Student: What surface does this nanobody cover on its target, a DUF1232 domain-containing protein from Euzebyales?

Target sequence: MRAAETDGGAAHALLRLVADVGLLLKDLATDPRVPGRDRLAAALAVAYLASPVDVIPDWILGAGQADDVMVAVVAFRRLLHGAGYDVIYELWRGTDEGLALVLTLAGVQE

Starting nanobody sequence: QVQLQESGGGLVQAGGSLRLSCAASGSTSIFNGMGWYRQAPGKQREFVAISRSVGTAYAGSVKGRFTISRDNAKNTVYLQMNSLEPEDTAVYYCNVKEIYDQYWGQGTQVTVSA

Backbone model:
Amino acid sequence: MRAAETDGGAAHALLRLVADVGLLLKDLATDPRVPGRDRLAAALAVAYLASPVDVIPDWILGAGQADDVMVAVVAFRRLLHGAGYDVIYELWRGTDEGLALVLTLAGVQE
Amino acid sequence: QVQLQESGGGLVQAGGSLRLSCAASGSTSIFNGMGWYRQAPGKQREFVAISRSVGTAYAGSVKGRFTISRDNAKNTVYLQMNSLEPEDTAVYYCNVKEIYDQYWGQGTQVTVSA
């Protein structure tokens, strides 16, 4: 019972972080300060994810989802690294703890 | 509703300095960020600087010349602008960021004459 209530708080925090990252990526995708090569890489990743390619056999459907996650992670890191510290600091809408985590995960330095 | 009161703008000769202040009122205790944007005639509003609890960030064009600082007890942000150039002429807007929301001041004019 107590674990479920504690886990509920952690799940809420995770959902907030995911939402904040999504808002940051949306802002970065339209920001001219992000270098064109990094936006190009992200655009190619989006095109890959949006591809209407026929689904591979059912037994590898999970593998297809893993590929999508990996492509999203690469696009995420590419955009954040291309944007740089100052742009991310300006655009971030979440908590300061979330910002520090995002910058660390993306390997973005001042 | 958050209210922002800016001060410190004015006319200055190139190479001079100004210090802008912005006090926030009518708000909860802590903003995620407090900072400054500027808009020159005929141009889009552009980022200048922001102060967050974990650090500060600056636009490349002002880095090294402008310094942002913050007094959380007063909910006030300051922008020290040194080595001003005519290209810094703009209306400077205070901006405070809450989670998912942001608020803008009415702006203060900074004019840098050659």

Tutor: It covers mainly two helical stretches and the loop between them, where the target's aromatic Y89 lies among acidic D86, E90 and D96. The binder meets this patch with CDR2 and nearby framework residues, while CDR1 touches the loop and CDR3 reaches toward target D20. Every structure, gain, loss and neutral effect we discuss is a computational estimate, not a measurement.

Student: Let's call the best design at any point the parent sequence. What happens with R to M at position 52 and V to M at position 54, in the binder's CDR2?

Tutor: Predicted binding is much weaker. In the parent sequence, R52 forms a salt bridge with target D96 and hydrogen bonds to the backbone of target Y89 and W92, while V54 rests against target Y89 and D96. Methionine cannot replace arginine's polar interactions, which may explain the loss, but the variant has no reliable pose and either mutation could contribute.

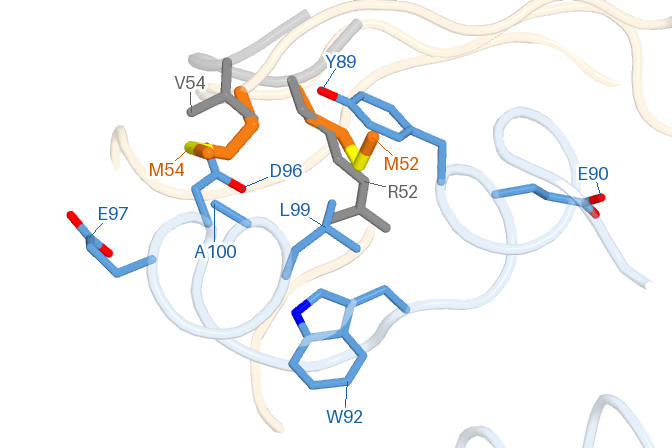
R to M at position 52 and V to M at position 54 are overlaid on the parent pose, with old side chains gray, new ones orange, and target residues including Y89, W92 and D96 blue. Only one of the repeated predictions is pictured each time, with dashes for its possible hydrogen bonds; the description keeps to bonds found in a majority of the models.

Student: What about V to Y at position 54 with I to Q at position 99, in CDR3?

Tutor: This variant is predicted to bind far worse. Binder V54 originally sits against target Y89 and D96, and binder I99 against target T95. A bulky ring might crowd the first site and a polar amide might suit the second poorly, though no dependable complex emerges to show either.

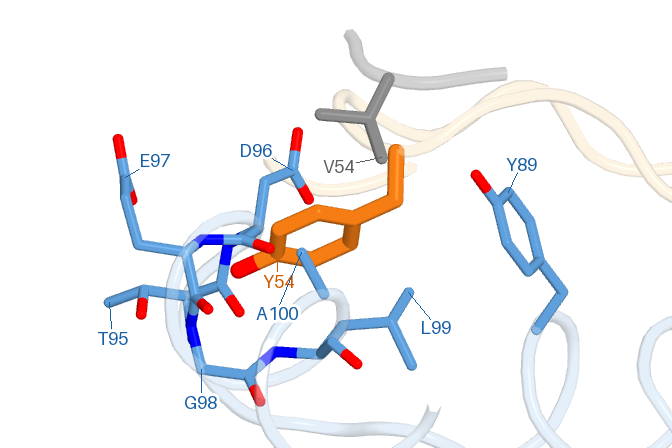
V to Y at position 54 appears on the parent pose near target Y89, D96 and L99.

Student: And K to H at position 97, also in CDR3?

Tutor: It is predicted to impair binding severely. Binder K97 only grazes target E90, yet with the shorter, mostly uncharged histidine the binder's placement becomes uncertain. That faint contact does not explain so large a loss.

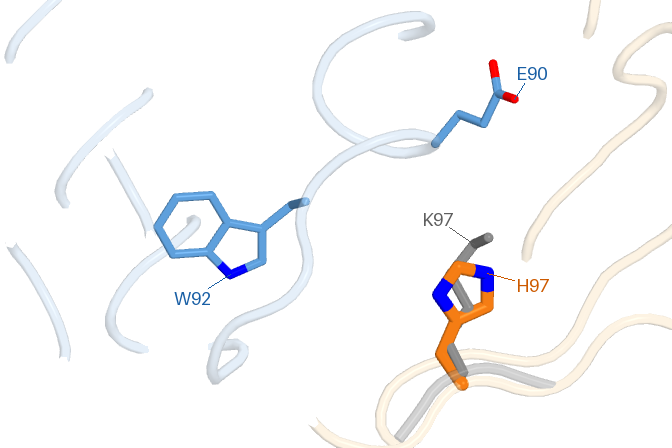
K to H at position 97 is overlaid on the parent pose beside target E90 and W92.

Student: Suppose K to H at position 97 comes with A to G at position 57, in CDR2.

Tutor: Predicted binding is much stronger, and this variant becomes the parent sequence. Binder A57 lies against target D86 and Y89, whereas G57 hardly meets them, and binder H97 just brushes target E90 and W92. Elsewhere, binder N32 trades its hydrogen bond to the backbone of target G94 for one to the backbone of D96, and settles against T95 and D96. Binder V54 loses its backbone hydrogen bond to target Y89 and its contact with D96.

Only the glycine separates this variant from the previous one, so removing a methyl group or freeing the backbone may let the binder seat differently. Whether glycine would help without H97 is unknown.

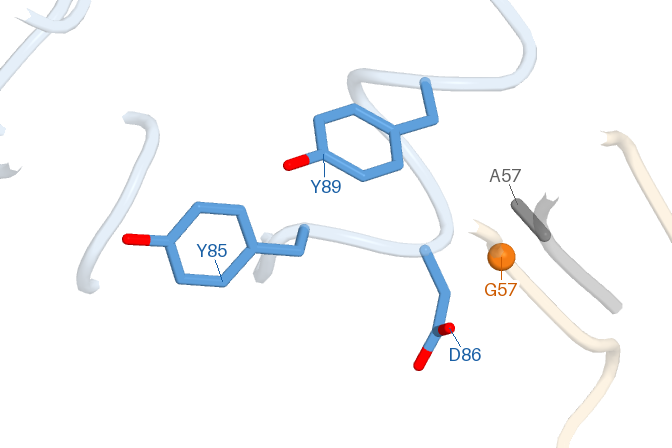
A to G at position 57 is shown with target Y85, D86 and Y89.

Student: From there, how do R to S at position 52 and V to L at position 54 fare?

Tutor: The pair is predicted to be strongly deleterious. Binder V54 now nestles among target Y89, L99, A100 and L103, a hydrophobic patch where leucine may be too large. Serine probably cannot span the distance that binder R52 covers to target D96 and the loop backbone. Without a trustworthy pose, both remain inferences.

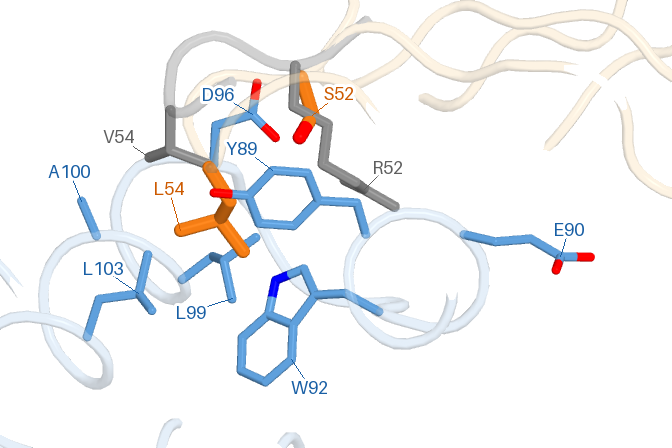
R to S at position 52 and V to L at position 54 appear on the parent pose with target Y89, D96, L99 and L103.

Student: What of R to K at position 52 with G to N at position 57?

Tutor: Predicted binding is far weaker, with no settled placement. Lysine keeps the charge but lacks the broad guanidinium group with which arginine can engage target D96 and backbone oxygens together. Asparagine also adds bulk near target D86 and Y89, so the blame cannot be assigned.

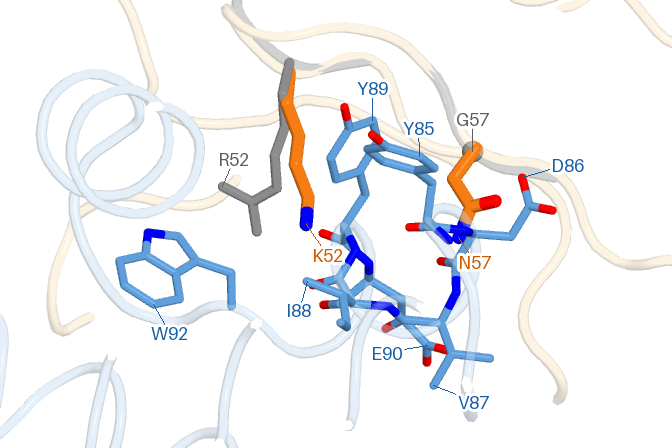
R to K at position 52 and G to N at position 57 are overlaid on the parent pose near target D86, Y89 and W92.

Student: How about Y to F at position 58, in CDR2?

Tutor: That is predicted to be neutral, and the parent sequence stays. Both residues hydrogen bond to target D86 through their backbone, which suggests the tyrosine hydroxyl is dispensable.

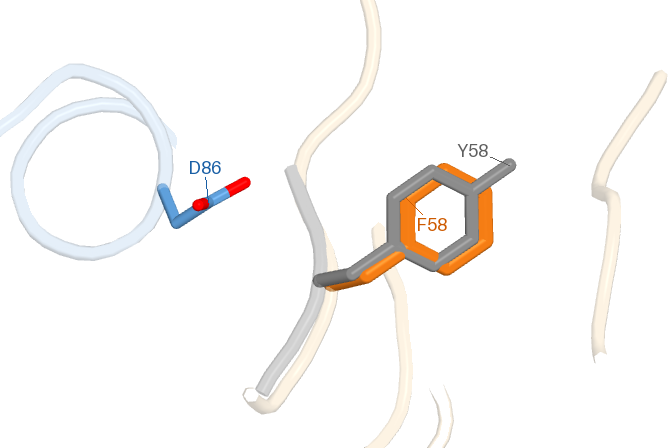
Y to F at position 58 is shown beside target D86.

Student: What does R to Q at position 52 do alone?

Tutor: It is predicted to impair binding greatly, leaving no reliable pose. Here the loss belongs to position 52. Glutamine can donate hydrogen bonds, but it is shorter and uncharged, so it cannot keep the salt bridge to target D96 and may not reach the backbone of Y89 and W92.

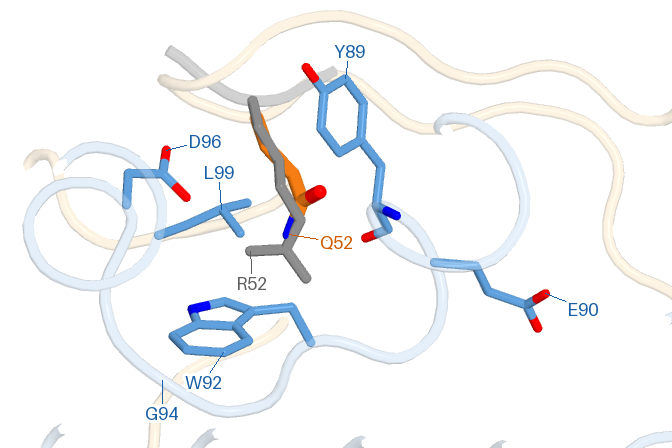
R to Q at position 52 appears on the parent pose among target Y89, W92 and D96.

Student: And N to D at position 32, in CDR1?

Tutor: This mutation is predicted to be beneficial and joins the parent sequence. Like asparagine, binder D32 lies against target T95 and D96 and hydrogen bonds to the D96 backbone. It also brings a negative charge near D96, normally a penalty. Aspartate might accept that hydrogen bond more strongly, but the contacts do not really explain the gain.

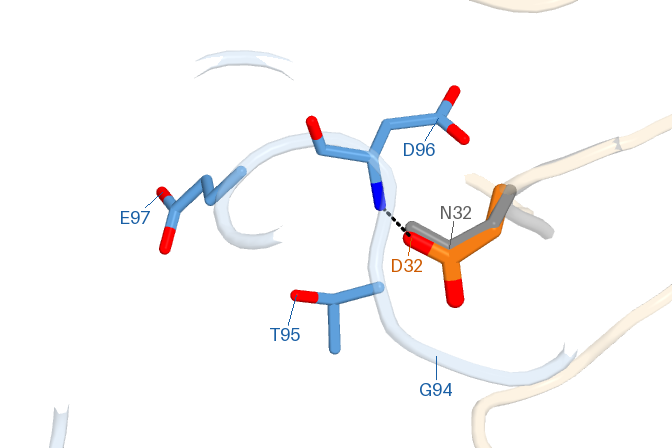
N to D at position 32 is shown with target G94, T95, D96 and E97.

Student: Staying in CDR1, what about F to L at position 31?

Tutor: Predicted binding is essentially unchanged, so the parent sequence keeps F31. Neither hydrophobic side chain makes lasting contact with the target, which fits that result.

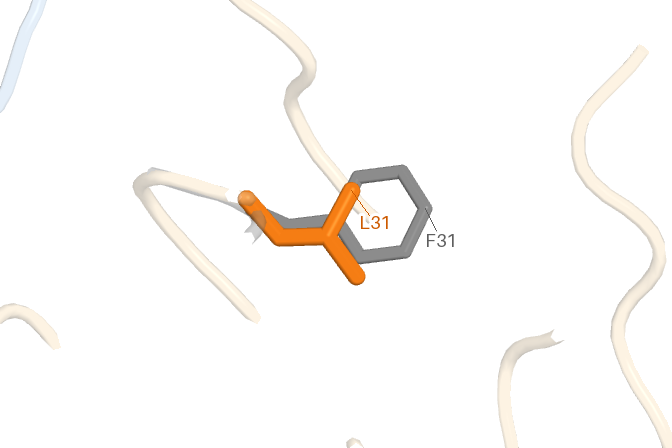
F to L at position 31 is shown with no target residue near enough to draw.

Student: What follows from D to E at position 32 with R to L at position 52?

Tutor: The variant is predicted to bind much worse and cannot be placed with confidence. Leucine offers neither the salt bridge nor the side-chain hydrogen bonds of binder R52. The longer glutamate may also fit poorly against target T95 and D96, though its share is unclear.

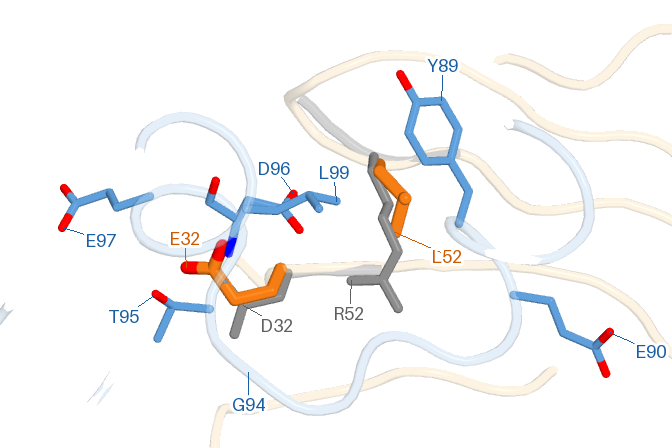
D to E at position 32 and R to L at position 52 appear on the parent pose near target Y89, T95 and D96.

Student: And F to L at position 31 together with I to G at position 99?

Tutor: They are predicted to improve binding, and both carry forward. Binder L31 still has no steady partner, and G99, like I99 in the parent sequence, only skims target R93, G94 and T95. The new contacts come next door, where binder Y100 gains a hydrogen bond and packing with target R16. Since the leucine alone is neutral, glycine is the likelier cause, perhaps by letting CDR3 bend to position Y100.

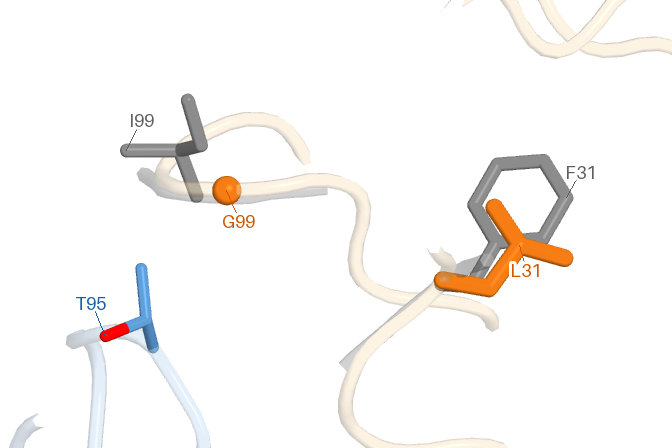
I to G at position 99 and F to L at position 31 are shown with target T95.

Student: How do G to Y at position 55, in CDR2, and Y to H at position 100 compare with that?

Tutor: Predicted binding is far weaker, and the pose is uncertain. Binder Y100 hydrogen bonds to target R16 and D20 and also lies along R93 and G94, a spread that the smaller histidine may not cover. Replacing binder G55, which scarcely meets target Y89, could also strain the CDR2 turn.

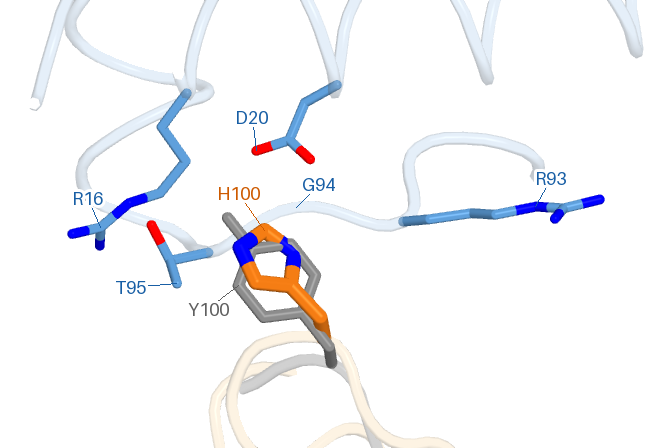
Y to H at position 100 is shown near target R16, D20, R93 and G94.

Student: What about I to Y at position 50 and Y to N at position 58, both in CDR2?

Tutor: Together they are predicted to be highly deleterious. Binder I50 presses against target Y89 and E90, whereas Y50 keeps only E90. Binder N58 retains the backbone hydrogen bond to target D86. Elsewhere, binder R52 gains contact with target L99, and binder D32 loses its packing against target D96. A ring may fit position 50 badly, but losing the ring at 58 could matter too.

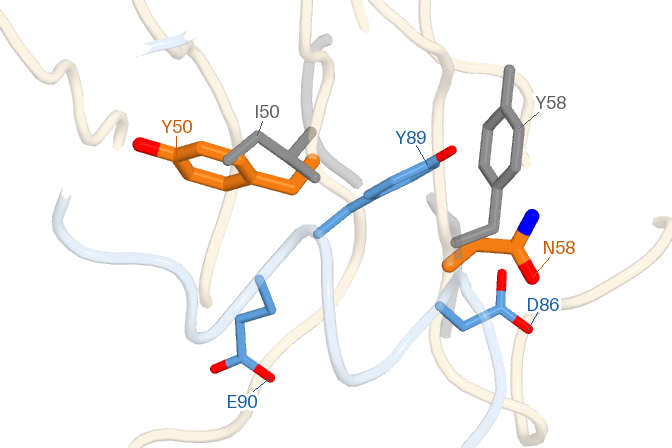
I to Y at position 50 and Y to N at position 58 are shown with target D86, Y89 and E90.

Student: And T to Y at position 56, in CDR2, with G to S at position 99?

Tutor: The variant is predicted to bind about equally well, and neither mutation is kept. Before and after, binder position 56 only brushes target D86 and Y89, and position 99 stays at the fringe of the target loop. There seems to be room for a ring at the first and a small side chain at the second.

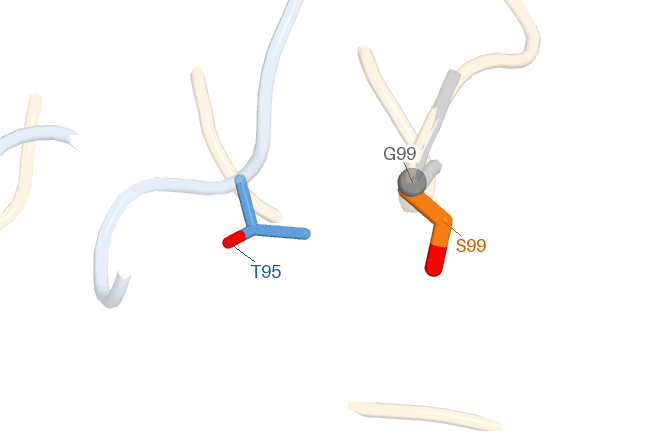
G to S at position 99 is shown beside target T95.

Student: What happens with I to F at position 50 and G to L at position 99?

Tutor: Predicted binding is much weaker. Binder F50 loses isoleucine's packing against target Y89 and E90, barely reaching Y89. The new leucine adds no firm contact with the target loop, while binder Y100 loses its hydrogen bond to target R16 and binder D32 its packing against target D96. This fits a preference for isoleucine at 50 and a small residue at 99, although the effects cannot be separated.

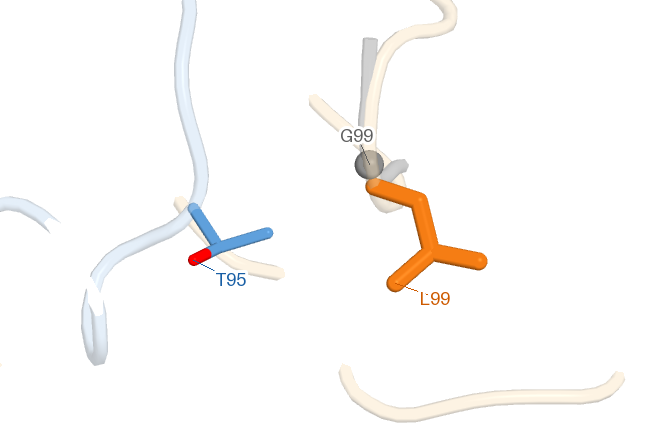
G to L at position 99 is shown next to target T95.

Student: And G to V at position 57 with Y to D at position 100?

Tutor: They are predicted to impair binding sharply, with no dependable pose. Aspartate removes the ring that lies against target R16, R93 and G94, and could repel target D20. Branched valine may crowd target D86 and Y89 where glycine leaves space. Either could account for the loss.

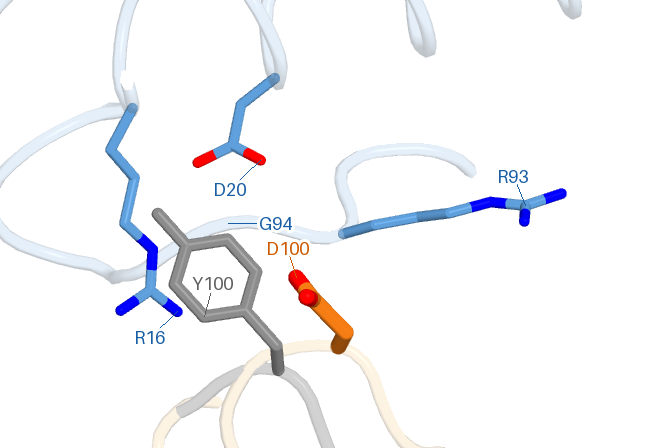
Y to D at position 100 is shown with target R16, D20, R93 and G94.

Student: Which design comes out best overall?

Tutor: The one carrying F to L at position 31, N to D at position 32, A to G at position 57, K to H at position 97 and I to G at position 99. It is predicted to bind far better than the start, with a confidently modelled interface.

Final sequence: QVQLQESGGGLVQAGGSLRLSCAASGSTSILDGMGWYRQAPGKQREFVAISRSVGTGYAGSVKGRFTISRDNAKNTVYLQMNSLEPEDTAVYYCNVHEGYDQYWGQGTQVTVSA

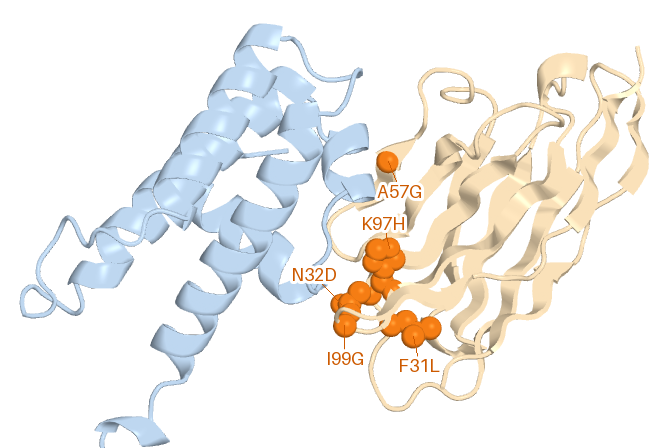
The whole final complex shows the target in pale blue and the binder in pale orange, with side chains that differ from the start as orange spheres.

Student: So what does this target want from a binder?

Tutor: The predictions favor arginine at binder position 52, pairing with target D96 and bonding to the backbone of Y89 and W92. Around it they favor aliphatic I50 and V54 against target Y89, and aspartate at 32 by the target's D96 backbone. Binder Y100 supplies a ring and hydrogen bonds for target R16 and D20. In the framework, Y37 and F47 meet target E90 and K63 pairs with target D86, though no variant tests them.

The predictions also favor glycine at binder position 57, at least alongside H97, and a small residue at 99, while positions 31 and 56 appear tolerant and 58 accepts either tyrosine or phenylalanine. They argue most directly against replacing R52. On the less certain evidence of paired mutations, they also disfavor rings at 50, larger side chains at 54, 55 or 57, and giving up Y100.